How does a protein grip a surface where charge and grease lie side by side? This site on a DUF7079 domain-containing protein from Gammaproteobacteria mixes acidic side chains, hydrophobic patches and exposed loop backbone, and polar groups stripped of water generally need new partners. Our candidate is an 89-residue helical minibinder.

Target sequence: MNNQFTDIDLCEALSTIFVDNEVDYEEIASVVKYFSIEHAKTVFFEWVAPVCYTNGFTPVPYIWTVFEREQLWEDIQSFHKQRAMAGIVGKIKTKIKLFLLRKYFEDDWKKLQRSLTVLSN

Starting binder: SRWELSRQVRVAFREVAIKAYDEIMRAKRQGASREELLRILRDAMIEMYRRFLEVLEDNEPSEKNEAMLYRLKRRLMRRIFEALLRVIQ

Folding the sequences together gives this model.
Amino acid sequence: MNNQFTDIDLCEALSTIFVDNEVDYEEIASVVKYFSIEHAKTVFFEWVAPVCYTNGFTPVPYIWTVFEREQLWEDIQSFHKQRAMAGIVGKIKTKIKLFLLRKYFEDDWKKLQRSLTVLSN
Amino acid sequence: SRWELSRQVRVAFREVAIKAYDEIMRAKRQGASREELLRILRDAMIEMYRRFLEVLEDNEPSEKNEAMLYRLKRRLMRRIFEALLRVIQ
């Protein structure tokens, strides 16, 4: 039964990629395995990455061990609303941002995907 | 699950680390000595370990999961210690 975790749980687990210097992909996979790979990939690149990617650029990012669950979810919902309401220029800027985030974090996704393959065997 | 266990440790450590960071910054603004700042850091590390033991007691994890949690604890405590030490310096 795959109702053990919600999208909020999925987002929280995936966000650790943006917090940890040494990512435990098995930890993340223990949540992600209950979702379709397509949905999890969309959530990672289009929900989590655009909200969380700046964490590594602040002076004190390394004291946070996980994003705050409710605030992360609210930030993701705010991002979706802002994206939906944006004019043509804003939508183009967001597309460029998501394209760059996909290129930058593709290796992390591939490592997670490999961990999912091992678990399913 | 592995995530449900690790999440409890991560949340506990974030709470302690953020509180310690705020305490250190406040004490620095008030002219606290380096000795006092280091004491705040030491107390935070002790509190993180205490919170970690609570997670183990509350969940009674399998041997495999317990080993994973100790690796996570070591990794996170080292990272937080180094980060807060840099703030003190």
């Amino acid at each position: 039964m795959n109702n053990q975790f919600t999208d909020i749980d999925l987002c929280e687990a995936l966000s650790t990629i943006f917090v940890d210097n040494e990512v435990d992909y098995e930890e993340i996979a223990s949540v992600v395995k209950y979702f379709s790979i397509e949905h999890a990939k969309t959530v990672f690149f289009e929900w989590v990455a655009p909200v969380c990617y700046t964490n590594g650029f602040t002076p004190v990012p390394y004291i946070w061990t996980v994003f705050e669950r409710e605030q992360l979810w609210e930030d993701i919902q705010s991002f979706h609303k802002q994206r939906a309401m944006a004019g043509i220029v804003g939508k183009i800027k967001t597309k460029i941002k998501l394209f760059l985030l996909r290129k930058y974090f593709e290796d992390d996704w591939k490592k997670l995907q490999r961990s999912l393959t091992v678990l399913s065997n | 699950s592995r995530w449900e266990l690790s999440r409890q440790v991560r949340v506990a450590f974030r709470e302690v680390a953020i509180k310690a960071y705020d305490e250190i910054m406040r004490a620095k603004r008030q002219g606290a000595s380096r000795e006092e700042l280091l004491r705040i850091l030491r107390d935070a590390m002790i509190e993180m370990y205490r919170r970690f033991l609570e997670v183990l007691e509350d969940n009674e994890p399998s041997e495999k999961n317990e080993a994973m949690l100790y690796r996570l604890k070591r990794r996170l405590m080292r990272r937080i210690f180094e980060a807060l030490l840099r703030v003190i310096q």

All structures here are computed, and all outcomes are judged from the modelled interface rather than measured. Each mutant carries swaps in the binder and is compared with the template, the best design so far.

What happens with E60N, at a loop glutamate that makes no steady contact with the target?

Prediction: Essentially no change, so the template stays. Asn60 also lacks a partner, suggesting that this charge matters little.

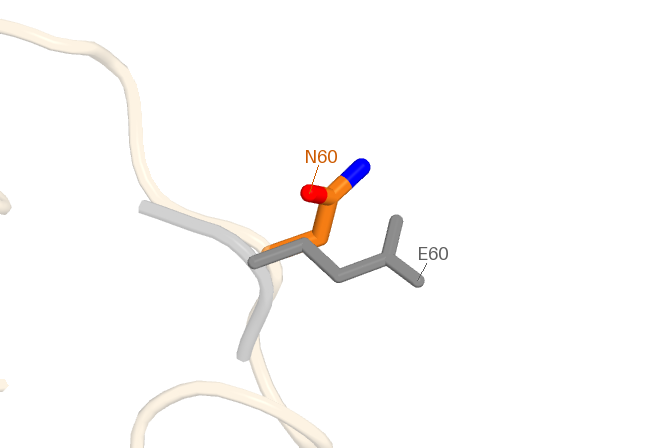
E60N, with no target residue near enough to draw; close-ups show old side chains gray, new ones orange and target residues blue. Only one of the repeated predictions is pictured each time, with dashes for its possible hydrogen bonds; a bond that most other predictions lack is treated as absent in the text.

What about R79K in helix 3? Arg79 forms a salt bridge with target Asp20, rests against Tyr62 and hydrogen-bonds to the backbone of Val19, Tyr62 and Trp64.

Prediction: A gain, and this mutant becomes the template. Lys79 keeps the bonds to target Val19 and Trp64 and the Tyr62 packing, while binder Trp3 picks up target Phe5. Despite the lost salt bridge, lysine's compact tip may fit better between these loops.

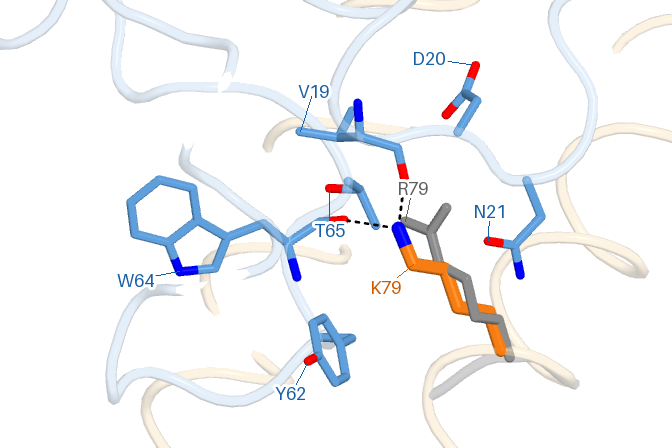
R79K beside target Val19, Asp20, Tyr62 and Trp64.

How do W3L, R10K and F13H fare together in helix 1? Trp3 lies against target Phe5, Glu12, Ala13, Thr16, Glu27 and Val31. Arg10 bridges target Asp20 and Glu27 and hydrogen-bonds to Thr65, which binder Phe13 only grazes.

Prediction: A large loss, with no reliable placement of the binder. Leucine offers less surface than tryptophan, and lysine fewer hydrogen bonds than arginine, but we cannot apportion blame.

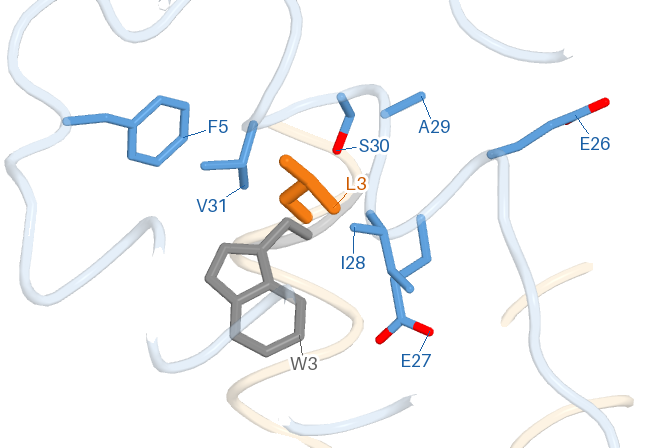
W3L overlaid on the template's pose, near target Phe5, Glu27, Ser30 and Val31.

Suppose we pair R2H with Y21I in helix 1. Arg2 forms salt bridges with target Asp24 and Glu26, and Tyr21 leans on target Ile63. What follows?

Prediction: The loss is large, and the binding arrangement becomes uncertain. Either swap could be responsible, and there are no dependable contacts to explain it.

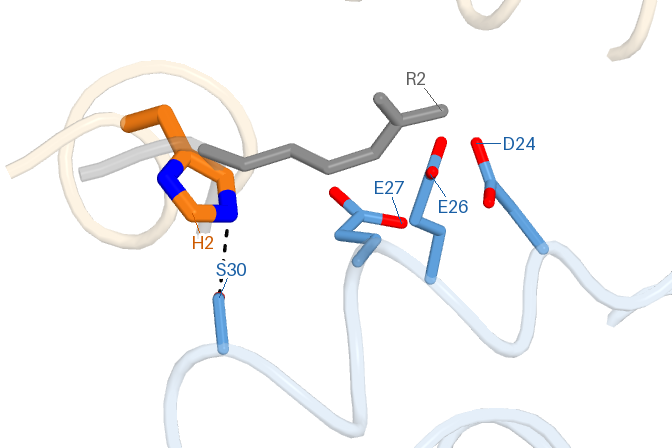
R2H near target Asp24, Glu26, Glu27 and Ser30.

And R2E with R14K? Arg2 has those same acidic partners, while Arg14, further along helix 1, makes backbone hydrogen bonds with target Thr65 and Val66 and touches Glu68.

Prediction: This pair brings a large loss. Lys14 keeps the hydrogen bonds, but Glu2 merely brushes target Ser30, and binder Trp3 and Glu4 leave target Phe5. Repulsion between Glu2 and the acidic patch is plausible, though the lysine may contribute.

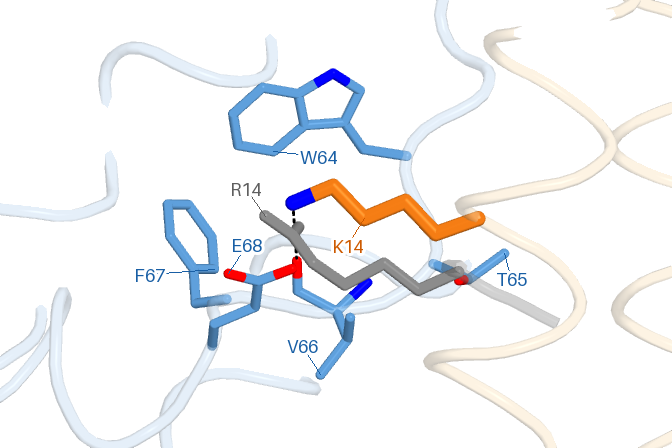
R14K alongside target Trp64, Thr65, Val66 and Glu68.

What do R75T, K79Y and A83G do to helix 3? Arg75 engages target Asp20 and Glu22, Lys79 bonds to the target's loop backbone, and Ala83 skims target Tyr62 and Ile63.

Prediction: They cause a large loss and leave no convincing complex. Removing two positive hydrogen-bond donors may be costly, and glycine may loosen the helix.

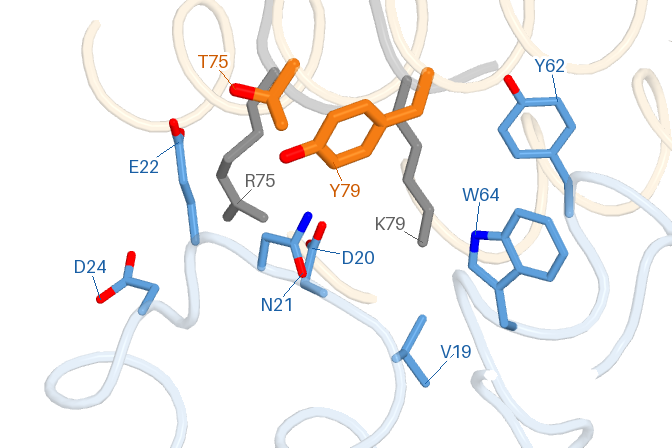
K79Y and R75T near target Val19, Asp20, Glu22 and Trp64.

What if R75N comes alone? Arg75 forms a salt bridge with target Asp20 and a hydrogen bond to the Glu22 backbone.

Prediction: A loss. Asn75 scarcely reaches target Glu22 and makes neither interaction, probably because it is short and uncharged.

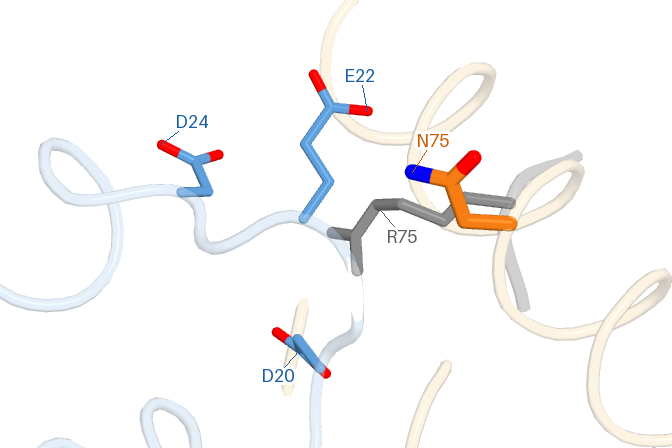
R75N with target Asp20, Glu22 and Asp24.

Where do R10H, R14Y and K79Y take us? All three original residues bond to the target's loop backbone, and Arg10 also pairs with target Asp20 and Glu27.

Prediction: To a large loss, with the binder's position unresolved. Rings probably cannot reproduce the reach and bonding of these flexible, positive side chains, although their separate effects are hidden.

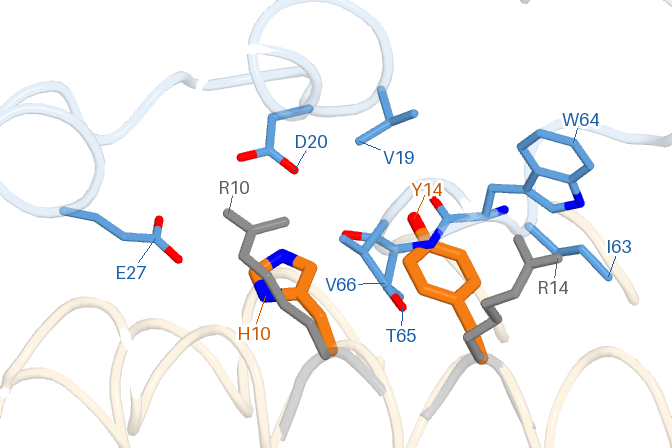
R10H and R14Y overlaid on the template's pose, near target Asp20, Glu27, Thr65 and Val66.

How about R2N with Y21L, replacing the partner of target Asp24 and Glu26 and the ring against target Ile63?

Prediction: Here too the loss is large. Asn2 trades the salt bridges for contact with target Ser30, Leu21 still meets target Ile63, and binder Glu4 loses target Phe5. These contacts do not single out a culprit.

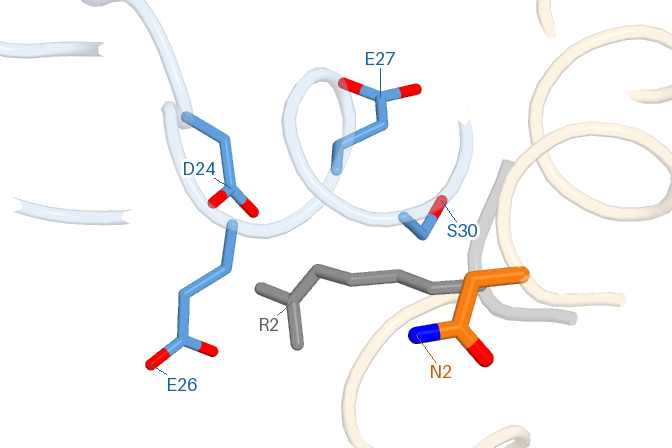
R2N beside target Asp24, Glu26, Glu27 and Ser30.

What do you expect of M77R, at a helix 3 methionine with no steady target contact?

Prediction: The mutant shows a loss. Arg77 finds no target partner either, so the contacts do not explain it. Perhaps the charge disturbs the binder's own packing.

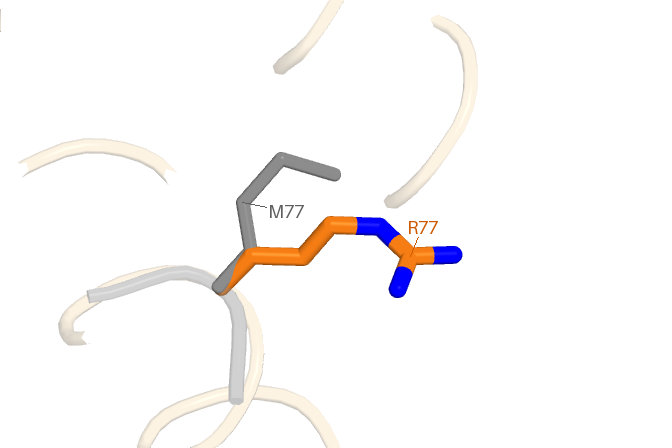
M77R, with no target residue close enough to show.

And Q30E, at a helix 1 glutamine that likewise has no lasting contact?

Prediction: About level, and the swap is not kept. Binder Glu30 stays off the target, presumably leaving its charge in water.

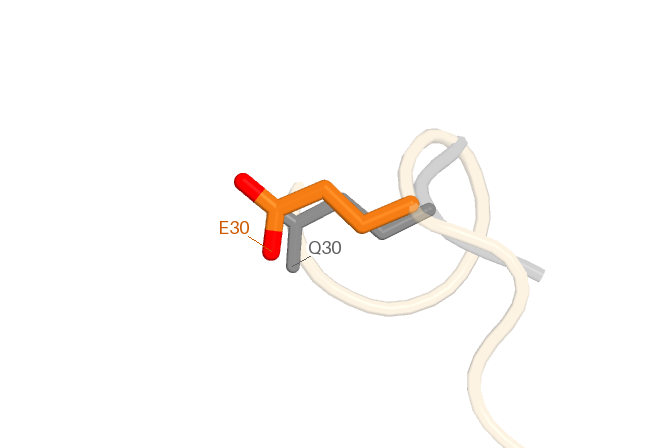
Q30E, with no target residue within drawing range.

What does W3R do alone? Trp3 spreads across the target's hydrophobic Phe5, Ala13 and Val31, but also touches its acidic Glu12 and Glu27.

Prediction: A large loss follows, with no trustworthy docking. This patch appears to need the broad indole ring more than another positive charge.

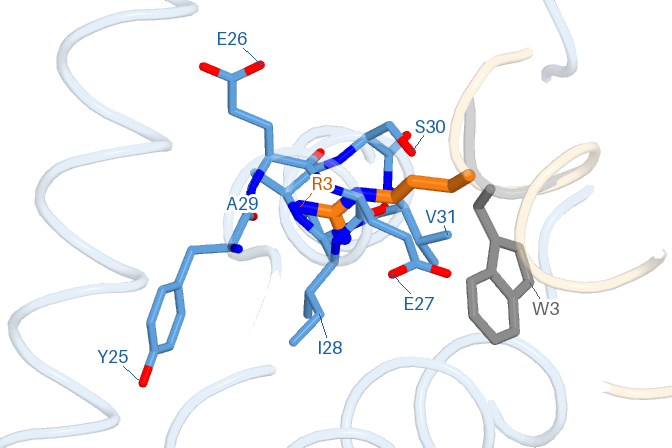
W3R overlaid on the template's pose, near target Glu27, Ser30 and Val31.

What comes of R10P? Besides its salt bridges and backbone bonds, Arg10 nestles against target Thr16, Thr65 and Val66.

Prediction: Another large loss, without a settled binding mode. Proline removes the charged group and lacks the backbone NH that a helix uses, so both contact and fold may suffer.

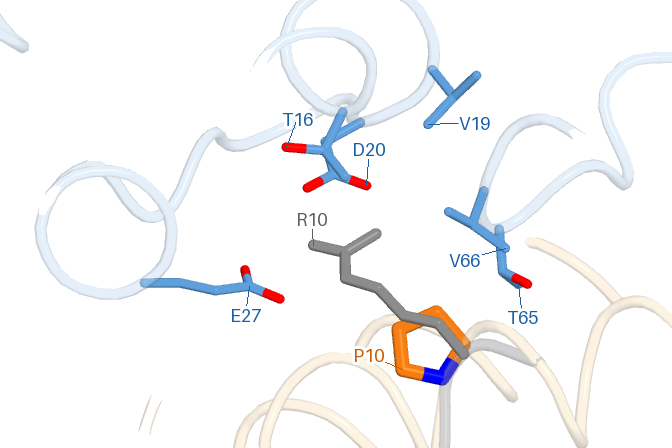
R10P overlaid on the template's pose, near target Thr16, Asp20, Glu27 and Thr65.

How does K79Y behave by itself? Lys79 donates hydrogen bonds to the backbone of target Val19 and Trp64 and lies against Tyr62.

Prediction: This swap alone gives a large loss, and the binder cannot be placed with confidence. A bulky, neutral ring probably fits poorly where lysine and arginine both reach backbone oxygens. That could also account for the earlier mutants containing K79Y.

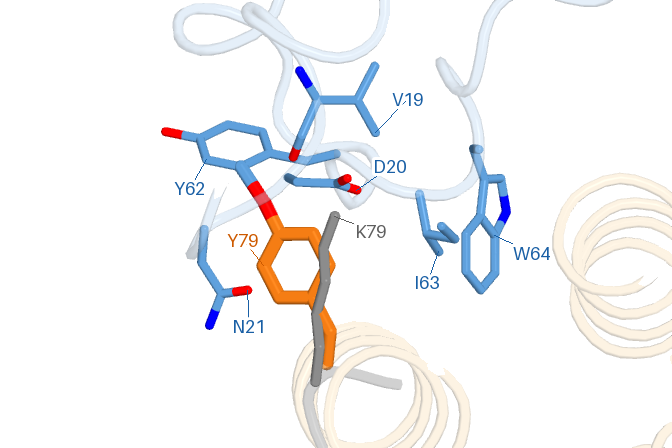
K79Y among target Val19, Asp20, Tyr62 and Trp64.

What about V11M in helix 1, where Val11 only just touches target Val66?

Prediction: The result is a large loss. Met11 does settle against target Val66, but binder Trp3 loses target Phe5, and binder Arg14 loses target Glu68. The longer side chain may make its contact by displacing others.

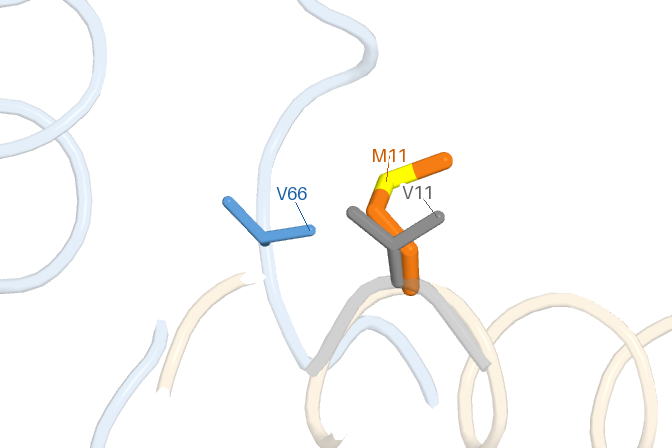
V11M next to target Val66.

What happens when E4L, N65L and A83K come together? Glu4 in helix 1 rests on target Phe5. In helix 3, Asn65 has no steady contact and Ala83 grazes target Tyr62 and Ile63.

Prediction: A gain, and all three swaps enter the template. Leu4 meets target Phe5, Leu65 stays uninvolved, and Lys83 bonds to the backbone of target Ile63 and lies along Trp64. Binder Ala17 and Tyr21 now touch that tryptophan too. A greasier partner for Phe5 and a better enclosed loop may both help, but neither effect is isolated.

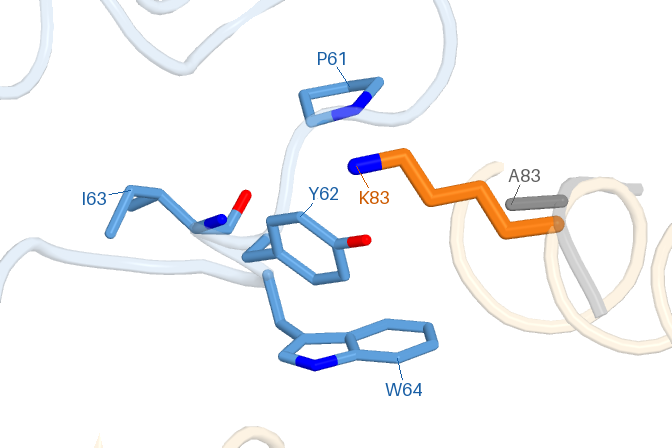
A83K with target Pro61, Tyr62, Ile63 and Trp64.

How do R2I and R29A fare in helix 1? Arg2 still pairs with target Asp24 and Glu26, while Arg29 has no steady partner on the target.

Prediction: The pair yields a gain and is carried forward. Ile2 sits against target Glu27 and Ser30, and binder Ala29 makes no steady contact. The Arg2 salt bridges are therefore dispensable in this template. Exposed ion pairs often contribute little, so nonpolar packing may serve better, though helix-friendly alanine could also deserve credit.

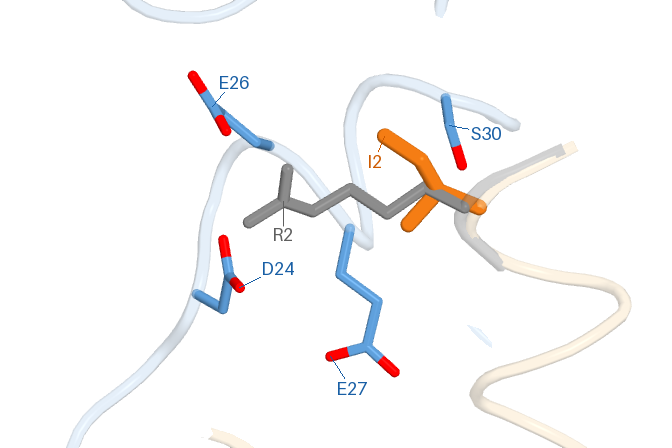
R2I near target Asp24, Glu26, Glu27 and Ser30.

What of R10T with R75Y? Arg10 holds target Asp20, Glu27 and Thr65, and Arg75 bonds to the backbone of target Glu22.

Prediction: We get a large loss and no dependable complex. Threonine is probably too short to span the arginine's partners, and tyrosine may add to the damage.

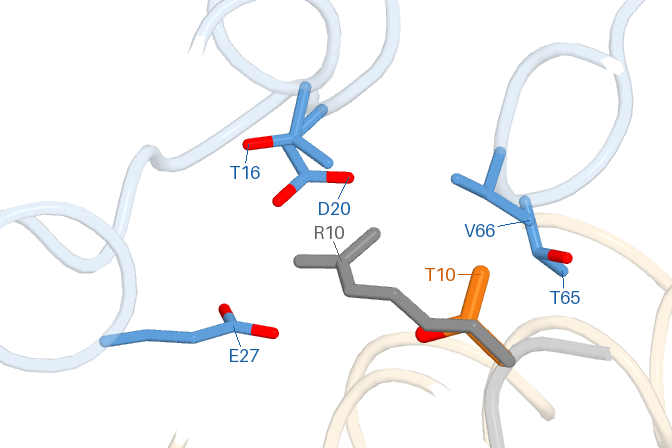
R10T overlaid on the template's pose, near target Thr16, Asp20, Glu27 and Thr65.

The best design overall carries R2I, E4L, R29A, N65L, R79K and A83K. It shows a large predicted gain over the start, with a confidently modelled interface.

Final binder: SIWLLSRQVRVAFREVAIKAYDEIMRAKAQGASREELLRILRDAMIEMYRRFLEVLEDNEPSEKLEAMLYRLKRRLMRKIFEKLLRVIQ

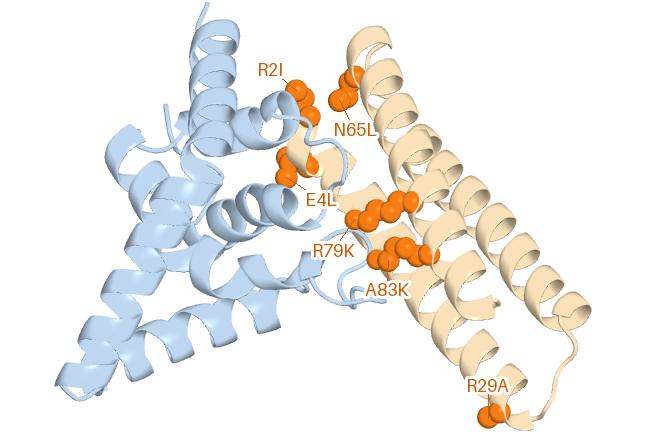
The final complex, with the target pale blue, the binder pale orange and side chains that differ from the start as orange spheres.

So what does this target want? On binder helix 1, the predictions favor a broad aromatic, Trp3, over the target's Phe5, Ala13 and Val31, and a long cation, Arg10, joining target Asp20, Glu27 and the Thr65 backbone. Arg14 supplies further backbone bonds, and position 11 does better with valine than with the longer methionine. Nonpolar residues at 2 and 4 appear suitable and Tyr21 is worth keeping, although that evidence comes from combined swaps.

On helix 3, the predictions favor flexible, positive donors that reach the target's loop backbone: Arg75, Lys79 and probably Lys83, with binder Ile80 and Leu84 against target Trp64. They argue against a ring at 79, a short neutral residue at 75, proline at 10, and arginine at 3 or 77. Even on this acidic surface, positive charge seems most useful where the side chain also fits a particular set of hydrogen-bond partners.